# Antibody Fv variants against TnpV

The target is the TnpV protein from Bacillota.

Target sequence: MNNPNSPNLTYREIDGLLYPNLNISNKAKVDQQPLGRYGRMAMSYLRDNHPQRFQILLMQGILMETLHNAEQEALERMEQMTEQLLRLRPMPKTDDTLERTRHLNQIKSTAEELVLNDIVLKPR

Starting Fv, with the heavy and light chains each numbered sequentially: VH: QVQLVQSGAEVKKPGSSVKVSCKASGGNFRRLKIHWVRQAPGQGLEWMGIIRLRFNYTHYNQRFKGRVTITADESTSTAYMELSSLRSEDTAVYYCAREEKSMTGEPVKIVWGQGTLVTVSS VL: DIVMTQTPLSLSVTPGQPASISCRSSQSVVNFIGVNELHWYLQKPGQSPQLLIYEASNRASGVPDRFSGSGSGTDFTLKISRVEAEDVGVYYCMQSLEYPYTFGQGTKLEIK

All structures and effects on binding are computed predictions, not measurements.

## Step 1: light F32K

Light F32, in CDR-L1, rests against target M81, Q84, L85 and L114. Replacing it with lysine is computed to be favorable, and this variant becomes the running best.

The lysine trades that packing for a salt bridge to target D118. As the pose shifts, light N31 hydrogen-bonds to target Q84, light V35 packs against the same glutamine, and light I33 moves from target L88 to L85. The charge pair and the resettled loop probably outweigh the lost aromatic contacts.

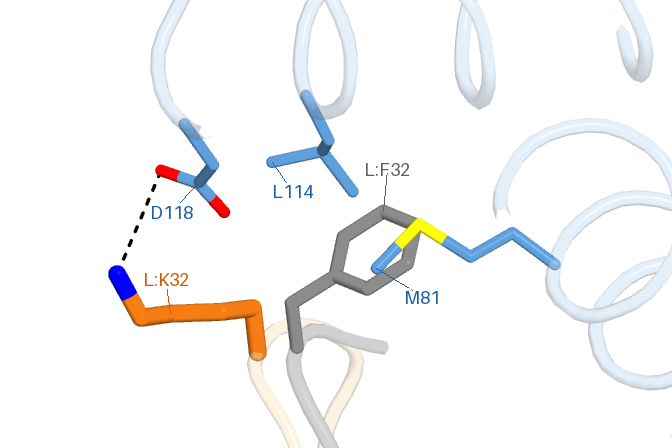
Light F32K with the old binder laid onto the new pose, showing the old side chain in gray, the new in orange and target M81, L114 and D118 in blue. These views use one predicted model apiece and draw its polar contacts as dashes; the discussion ignores those that don't recur across predictions.

## Step 2: heavy S102D, heavy V108E, light E37L

In CDR-H3, heavy S102 has no stable contact and heavy V108 grazes target R87. Light E37, in CDR-L1, hydrogen-bonds to target Q80 and Q84. Together the substitutions are computed to be unfavorable and are dropped.

Light L37 cannot make those hydrogen bonds, heavy E108 brings negative charge near target E83, and heavy D102 finds no partner. Lost bonding, repulsion or both could be responsible.

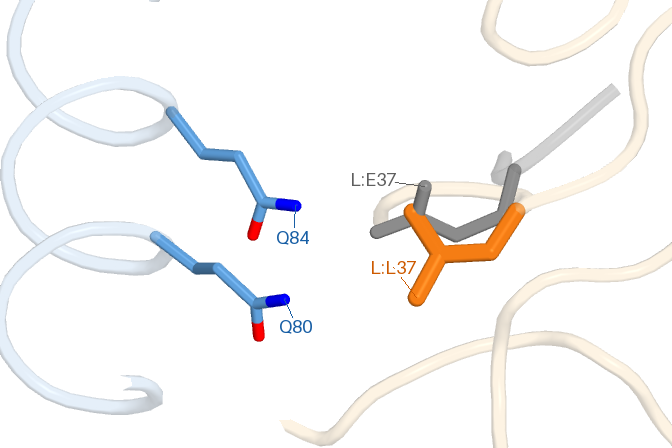
Light E37L beside target Q80 and Q84.

## Step 3: heavy N56L, heavy S102Q

Neither heavy N56 in CDR-H2 nor heavy S102 touches the target consistently. The pair is computed to be neutral, so the running best stands.

The new side chains also stay unengaged. The pose shifts, and heavy R52 and R54 lose their salt bridges to target E79. The contacts do not explain why this has no clear cost.

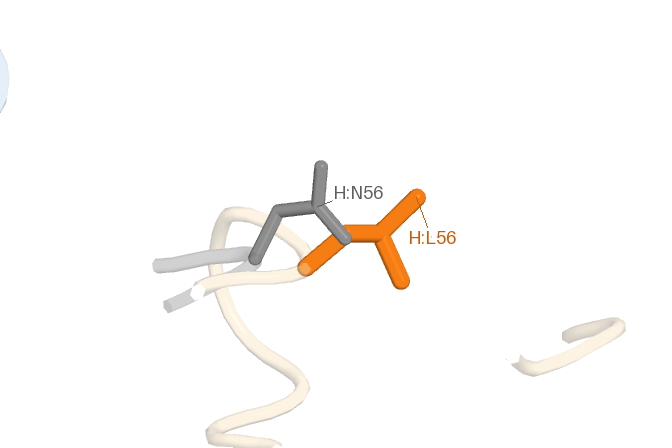
Heavy N56L, with the old binder laid onto the new pose and no target residue close enough to draw.

## Step 4: heavy R30W

Heavy R30, in CDR-H1, has no lasting partner on the target. Tryptophan here is computed to make little difference and is not kept.

It finds no partner either, while a shift in pose separates heavy R54 from target E79. That salt bridge appears dispensable in this background.

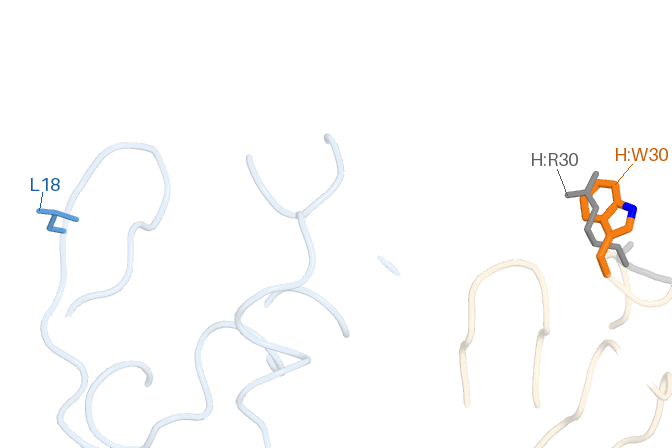
Heavy R30W with target L18.

## Step 5: heavy N56I, heavy S102M, heavy V108T

Of these heavy positions, only V108 reaches the target, lightly touching R87. The computed effect is neutral, leaving the running best unchanged.

Heavy T108 hydrogen-bonds to target E83, heavy I56 brushes target Q72, and heavy M102 remains free. Heavy T104 also settles against target L86. The new hydrogen bond may only repay the cost of removing water from its partners.

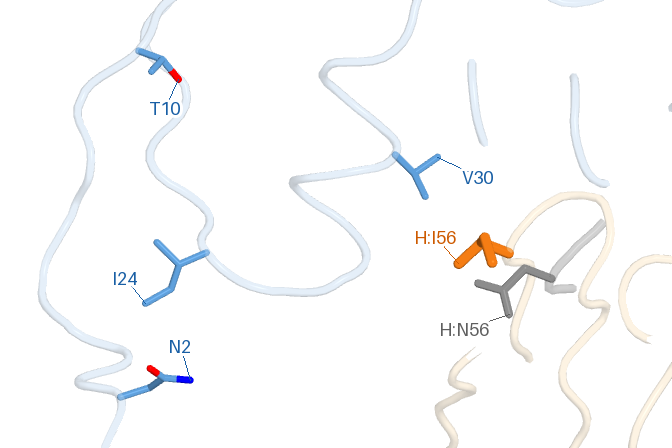
Heavy N56I with target N2, T10, I24 and V30.

## Step 6: heavy F55L, light Y54T

Heavy F55, in CDR-H2, lies against target L75, and the framework residue light Y54 against target R87. This combination is computed to be neutral and is set aside.

Light T54 loses the contact. Heavy L55 packs against target L75 and E76 and makes a backbone hydrogen bond to Q72, while heavy K101 meets target E79. Gains and losses may cancel.

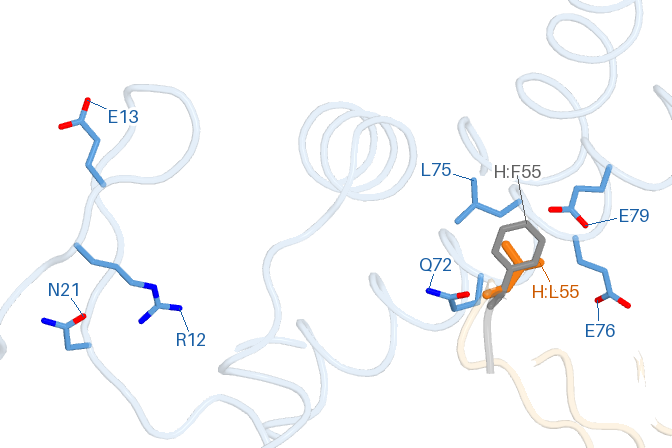
Heavy F55L among target residues including Q72, L75, E76 and E79.

## Step 7: heavy V108I

Heavy V108 only skims target R87. Enlarging it to isoleucine is computed to leave binding about the same, and valine stays.

Isoleucine packs more fully against target R87. Heavy K33 gains a salt bridge to target E76, and heavy N56 a backbone hydrogen bond to target Q72. Why these additions bring no benefit is unclear from the contacts.

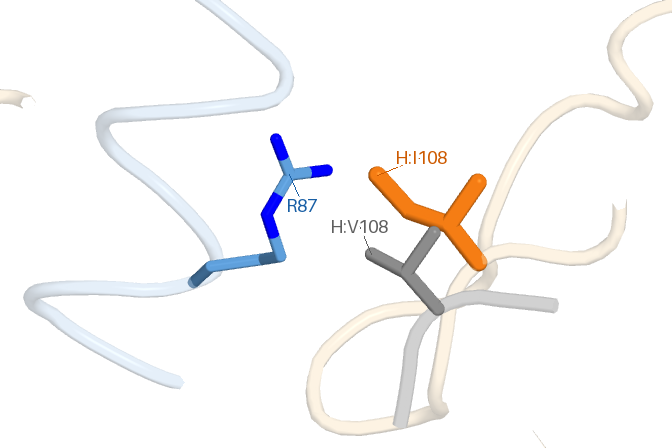
Heavy V108I beside target R87.

## Step 8: heavy M103D, light Y101H

Heavy M103, in CDR-H3, lightly touches target E83 and L86, whereas light Y101, in CDR-L3, has no persistent contact. The substitutions are computed to be neutral and are not carried forward.

Heavy D103 still grazes target L86, and light H101 stays unengaged. Both positions seem peripheral in this pose.

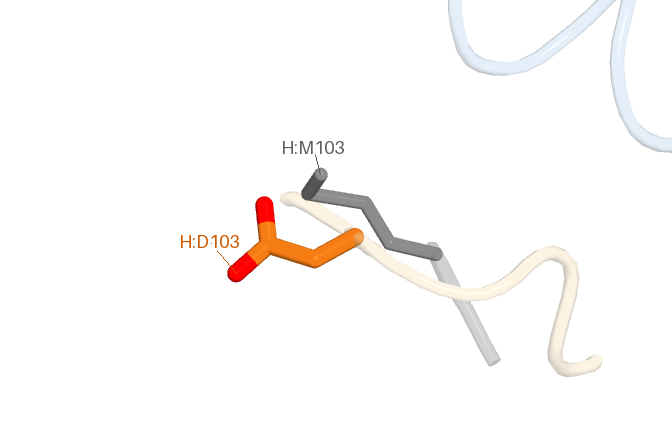
Heavy M103D, with the old binder laid onto the new pose and no target residue near enough to show.

## Step 9: heavy Y57R, heavy K101S

Heavy Y57, in CDR-H2, leans on target E76, and heavy K101, in CDR-H3, just reaches target E83. The pair is computed to be strongly favorable and gives the new running best.

Heavy R57 forms a salt bridge with target E76 and packs against Q72, while heavy S101 hydrogen-bonds to target E79 and E83. Around them, heavy H59 gains a hydrogen bond to target E76, the heavy S102 backbone bonds to target E83, and heavy M103 meets target T82. Light Y54 loses its packing against target R87.

Arginine plausibly suits this acidic helix better than tyrosine, and the small serine may let CDR-H3 sit closer. Neither is tested alone, so the credit belongs to the pair.

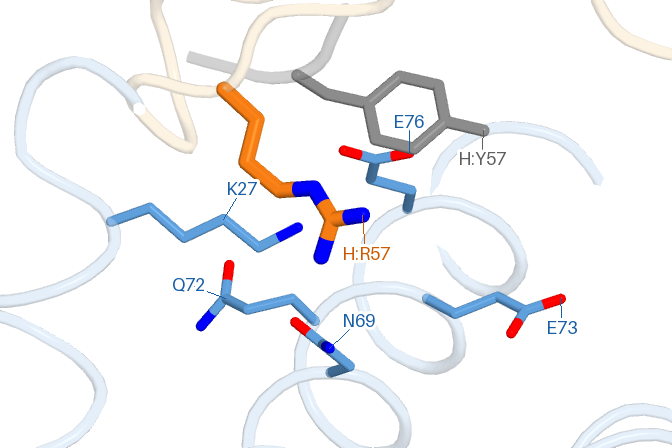
Heavy Y57R with target K27, N69, Q72, E73 and E76.

## Step 10: heavy H59V, heavy G105I, light Y99P

Heavy H59, in CDR-H2, hydrogen-bonds to target E76, which light Y99 in CDR-L3 also brushes. Heavy G105, in CDR-H3, grazes target L86 and R87. Changing all three is computed to be strongly unfavorable, and the running best is retained.

Heavy V59 and light P99 both lose touch with target E76, and heavy R52 loses its salt bridge to target E79. New packing by heavy I105 against target P90 and light Y54 against target R87 does not compensate. The missing hydrogen bond may matter, as may backbone strain from removing a glycine or adding a proline.

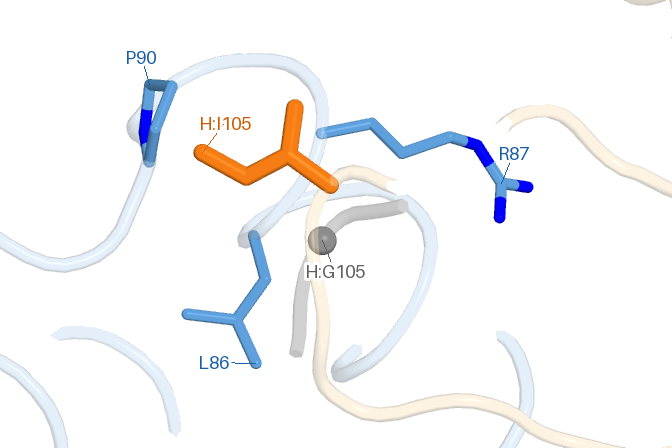
Heavy G105I with target L86, R87 and P90.

## Step 11: heavy K33R, heavy R52K, light E37D

Heavy K33, in CDR-H1, forms a salt bridge with target E83, and heavy R52, in CDR-H2, pairs with target E76 and E79. Light E37 hydrogen-bonds to target Q80 and Q84. These charge-preserving substitutions are computed to be favorable, and all enter the running best.

Heavy R33 now spans target E79 and E83, while heavy K52 keeps only target E76. Light D37 retains the bond to target Q84, and heavy S101 loses its bond to target E83. Better placement of positive charge along the helix may outweigh the losses, though no substitution is isolated.

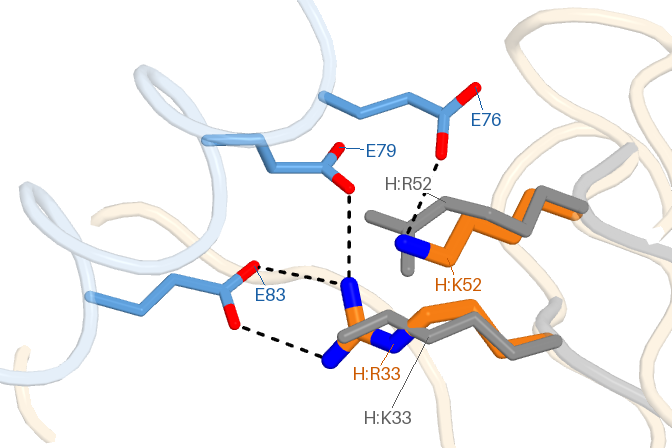
Heavy R52K and heavy K33R with target E76, E79 and E83.

## Step 12: heavy R33H, heavy F55W, light E55H

Heavy R33 pairs with target E79 and E83, and heavy F55 covers target L75, E76 and E79. Light E55, in CDR-L2, has a hydrogen bond to target Q84 and a salt bridge to R87. The set is computed to be unfavorable and is discarded.

Heavy H33 makes only a hydrogen bond to target E79, and light H55 scarcely reaches its former partners. Heavy W55 preserves the packing and adds a hydrogen bond to target E79. Heavy S101 bonds to target E83 again, and the heavy E106 backbone to target R87. Losing salt bridges to mostly uncharged histidines probably costs more than these bonds return.

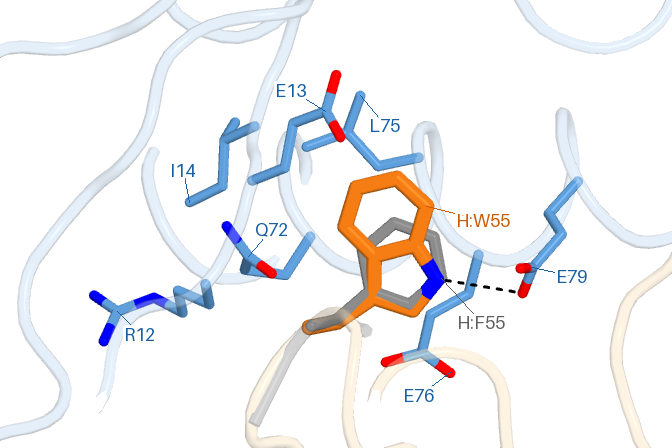
Heavy F55W, with the old binder laid onto the new pose, among target residues including L75, E76 and E79.

## Step 13: heavy S102A

Heavy S102 hydrogen-bonds to target E83 through its backbone. Alanine is computed to be neutral, so serine remains.

The bond persists, as it needs no side-chain hydroxyl, which likely explains the tolerance.

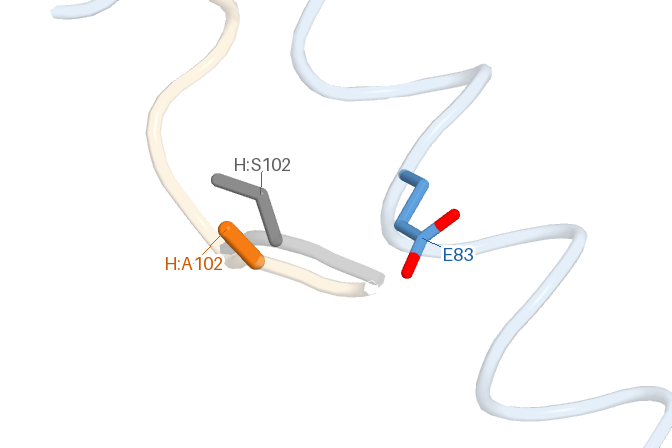
Heavy S102A beside target E83.

## Step 14: heavy M103F, heavy G105D, light K32F

Heavy M103 rests on target T82 and L86, and heavy G105 skims target L86 and R87. Light K32 lies against target M81 and pairs with D118. The combination is computed to be unfavorable and is not adopted.

Light F32 contacts target R77, M81, L114 and D118 but cannot form the salt bridge. Heavy F103 keeps only target T82, while heavy D105 meets target P90 and hydrogen-bonds to the M91 backbone. A cost from losing the light-chain lysine would agree with step 1, although the heavy substitutions may contribute.

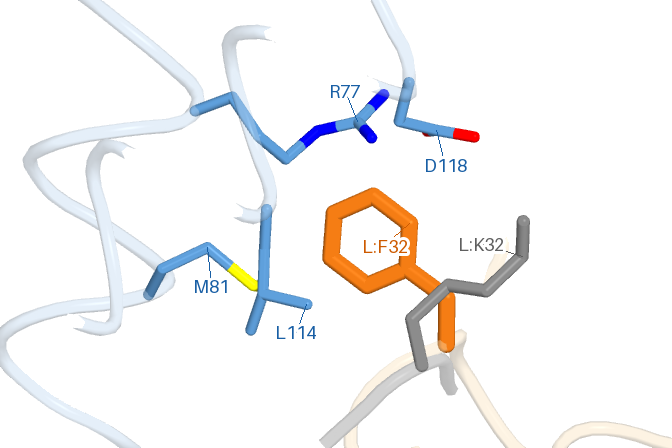
Light K32F with target R77, M81, L114 and D118.

## The resulting design

The best overall is the step 11 variant, carrying heavy K33R, R52K, Y57R and K101S with light F32K and E37D. Its predicted binding is far more favorable than that of the starting Fv, and its interface is modelled with confidence.

Final sequence: VH: QVQLVQSGAEVKKPGSSVKVSCKASGGNFRRLRIHWVRQAPGQGLEWMGIIKLRFNRTHYNQRFKGRVTITADESTSTAYMELSSLRSEDTAVYYCAREESSMTGEPVKIVWGQGTLVTVSS VL: DIVMTQTPLSLSVTPGQPASISCRSSQSVVNKIGVNDLHWYLQKPGQSPQLLIYEASNRASGVPDRFSGSGSGTDFTLKISRVEAEDVGVYYCMQSLEYPYTFGQGTKLEIK

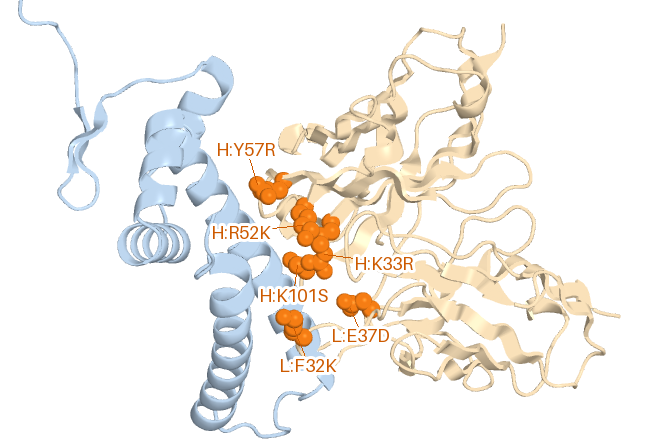
The whole final complex, with the target pale blue, the binder pale orange and side chains that differ from the start as orange spheres.

## What the predictions favor against TnpV

The predictions favor positive charges and hydrogen-bond donors facing the helical target residues E76, E79 and E83. Heavy R33, K52, R57 and H59 supply them, alongside a small polar residue at heavy 101. Placement seems to matter more than total charge, since the largest gain includes removing a lysine and the heavy R54 salt bridge can be lost without clear cost. Heavy F55 and M103 add nonpolar packing around target L75, T82 and L86.

On the light chain, the best-isolated preference is lysine over phenylalanine at position 32, opposite target D118. The favored design also keeps acidic residues at light 37 and 55, for target Q84 and R87, and aliphatic ones at light 33 and 35, against target M81, L85, L88 and L114.

The predictions disfavor combinations that replace salt-bridging residues with histidine, put nonpolar side chains at heavy 59 or light 37, or bring an acid near target E83, though each warning rests on grouped substitutions. Larger hydrophobic residues at heavy 30, 56 or 108 bring no computed advantage in the variants tried.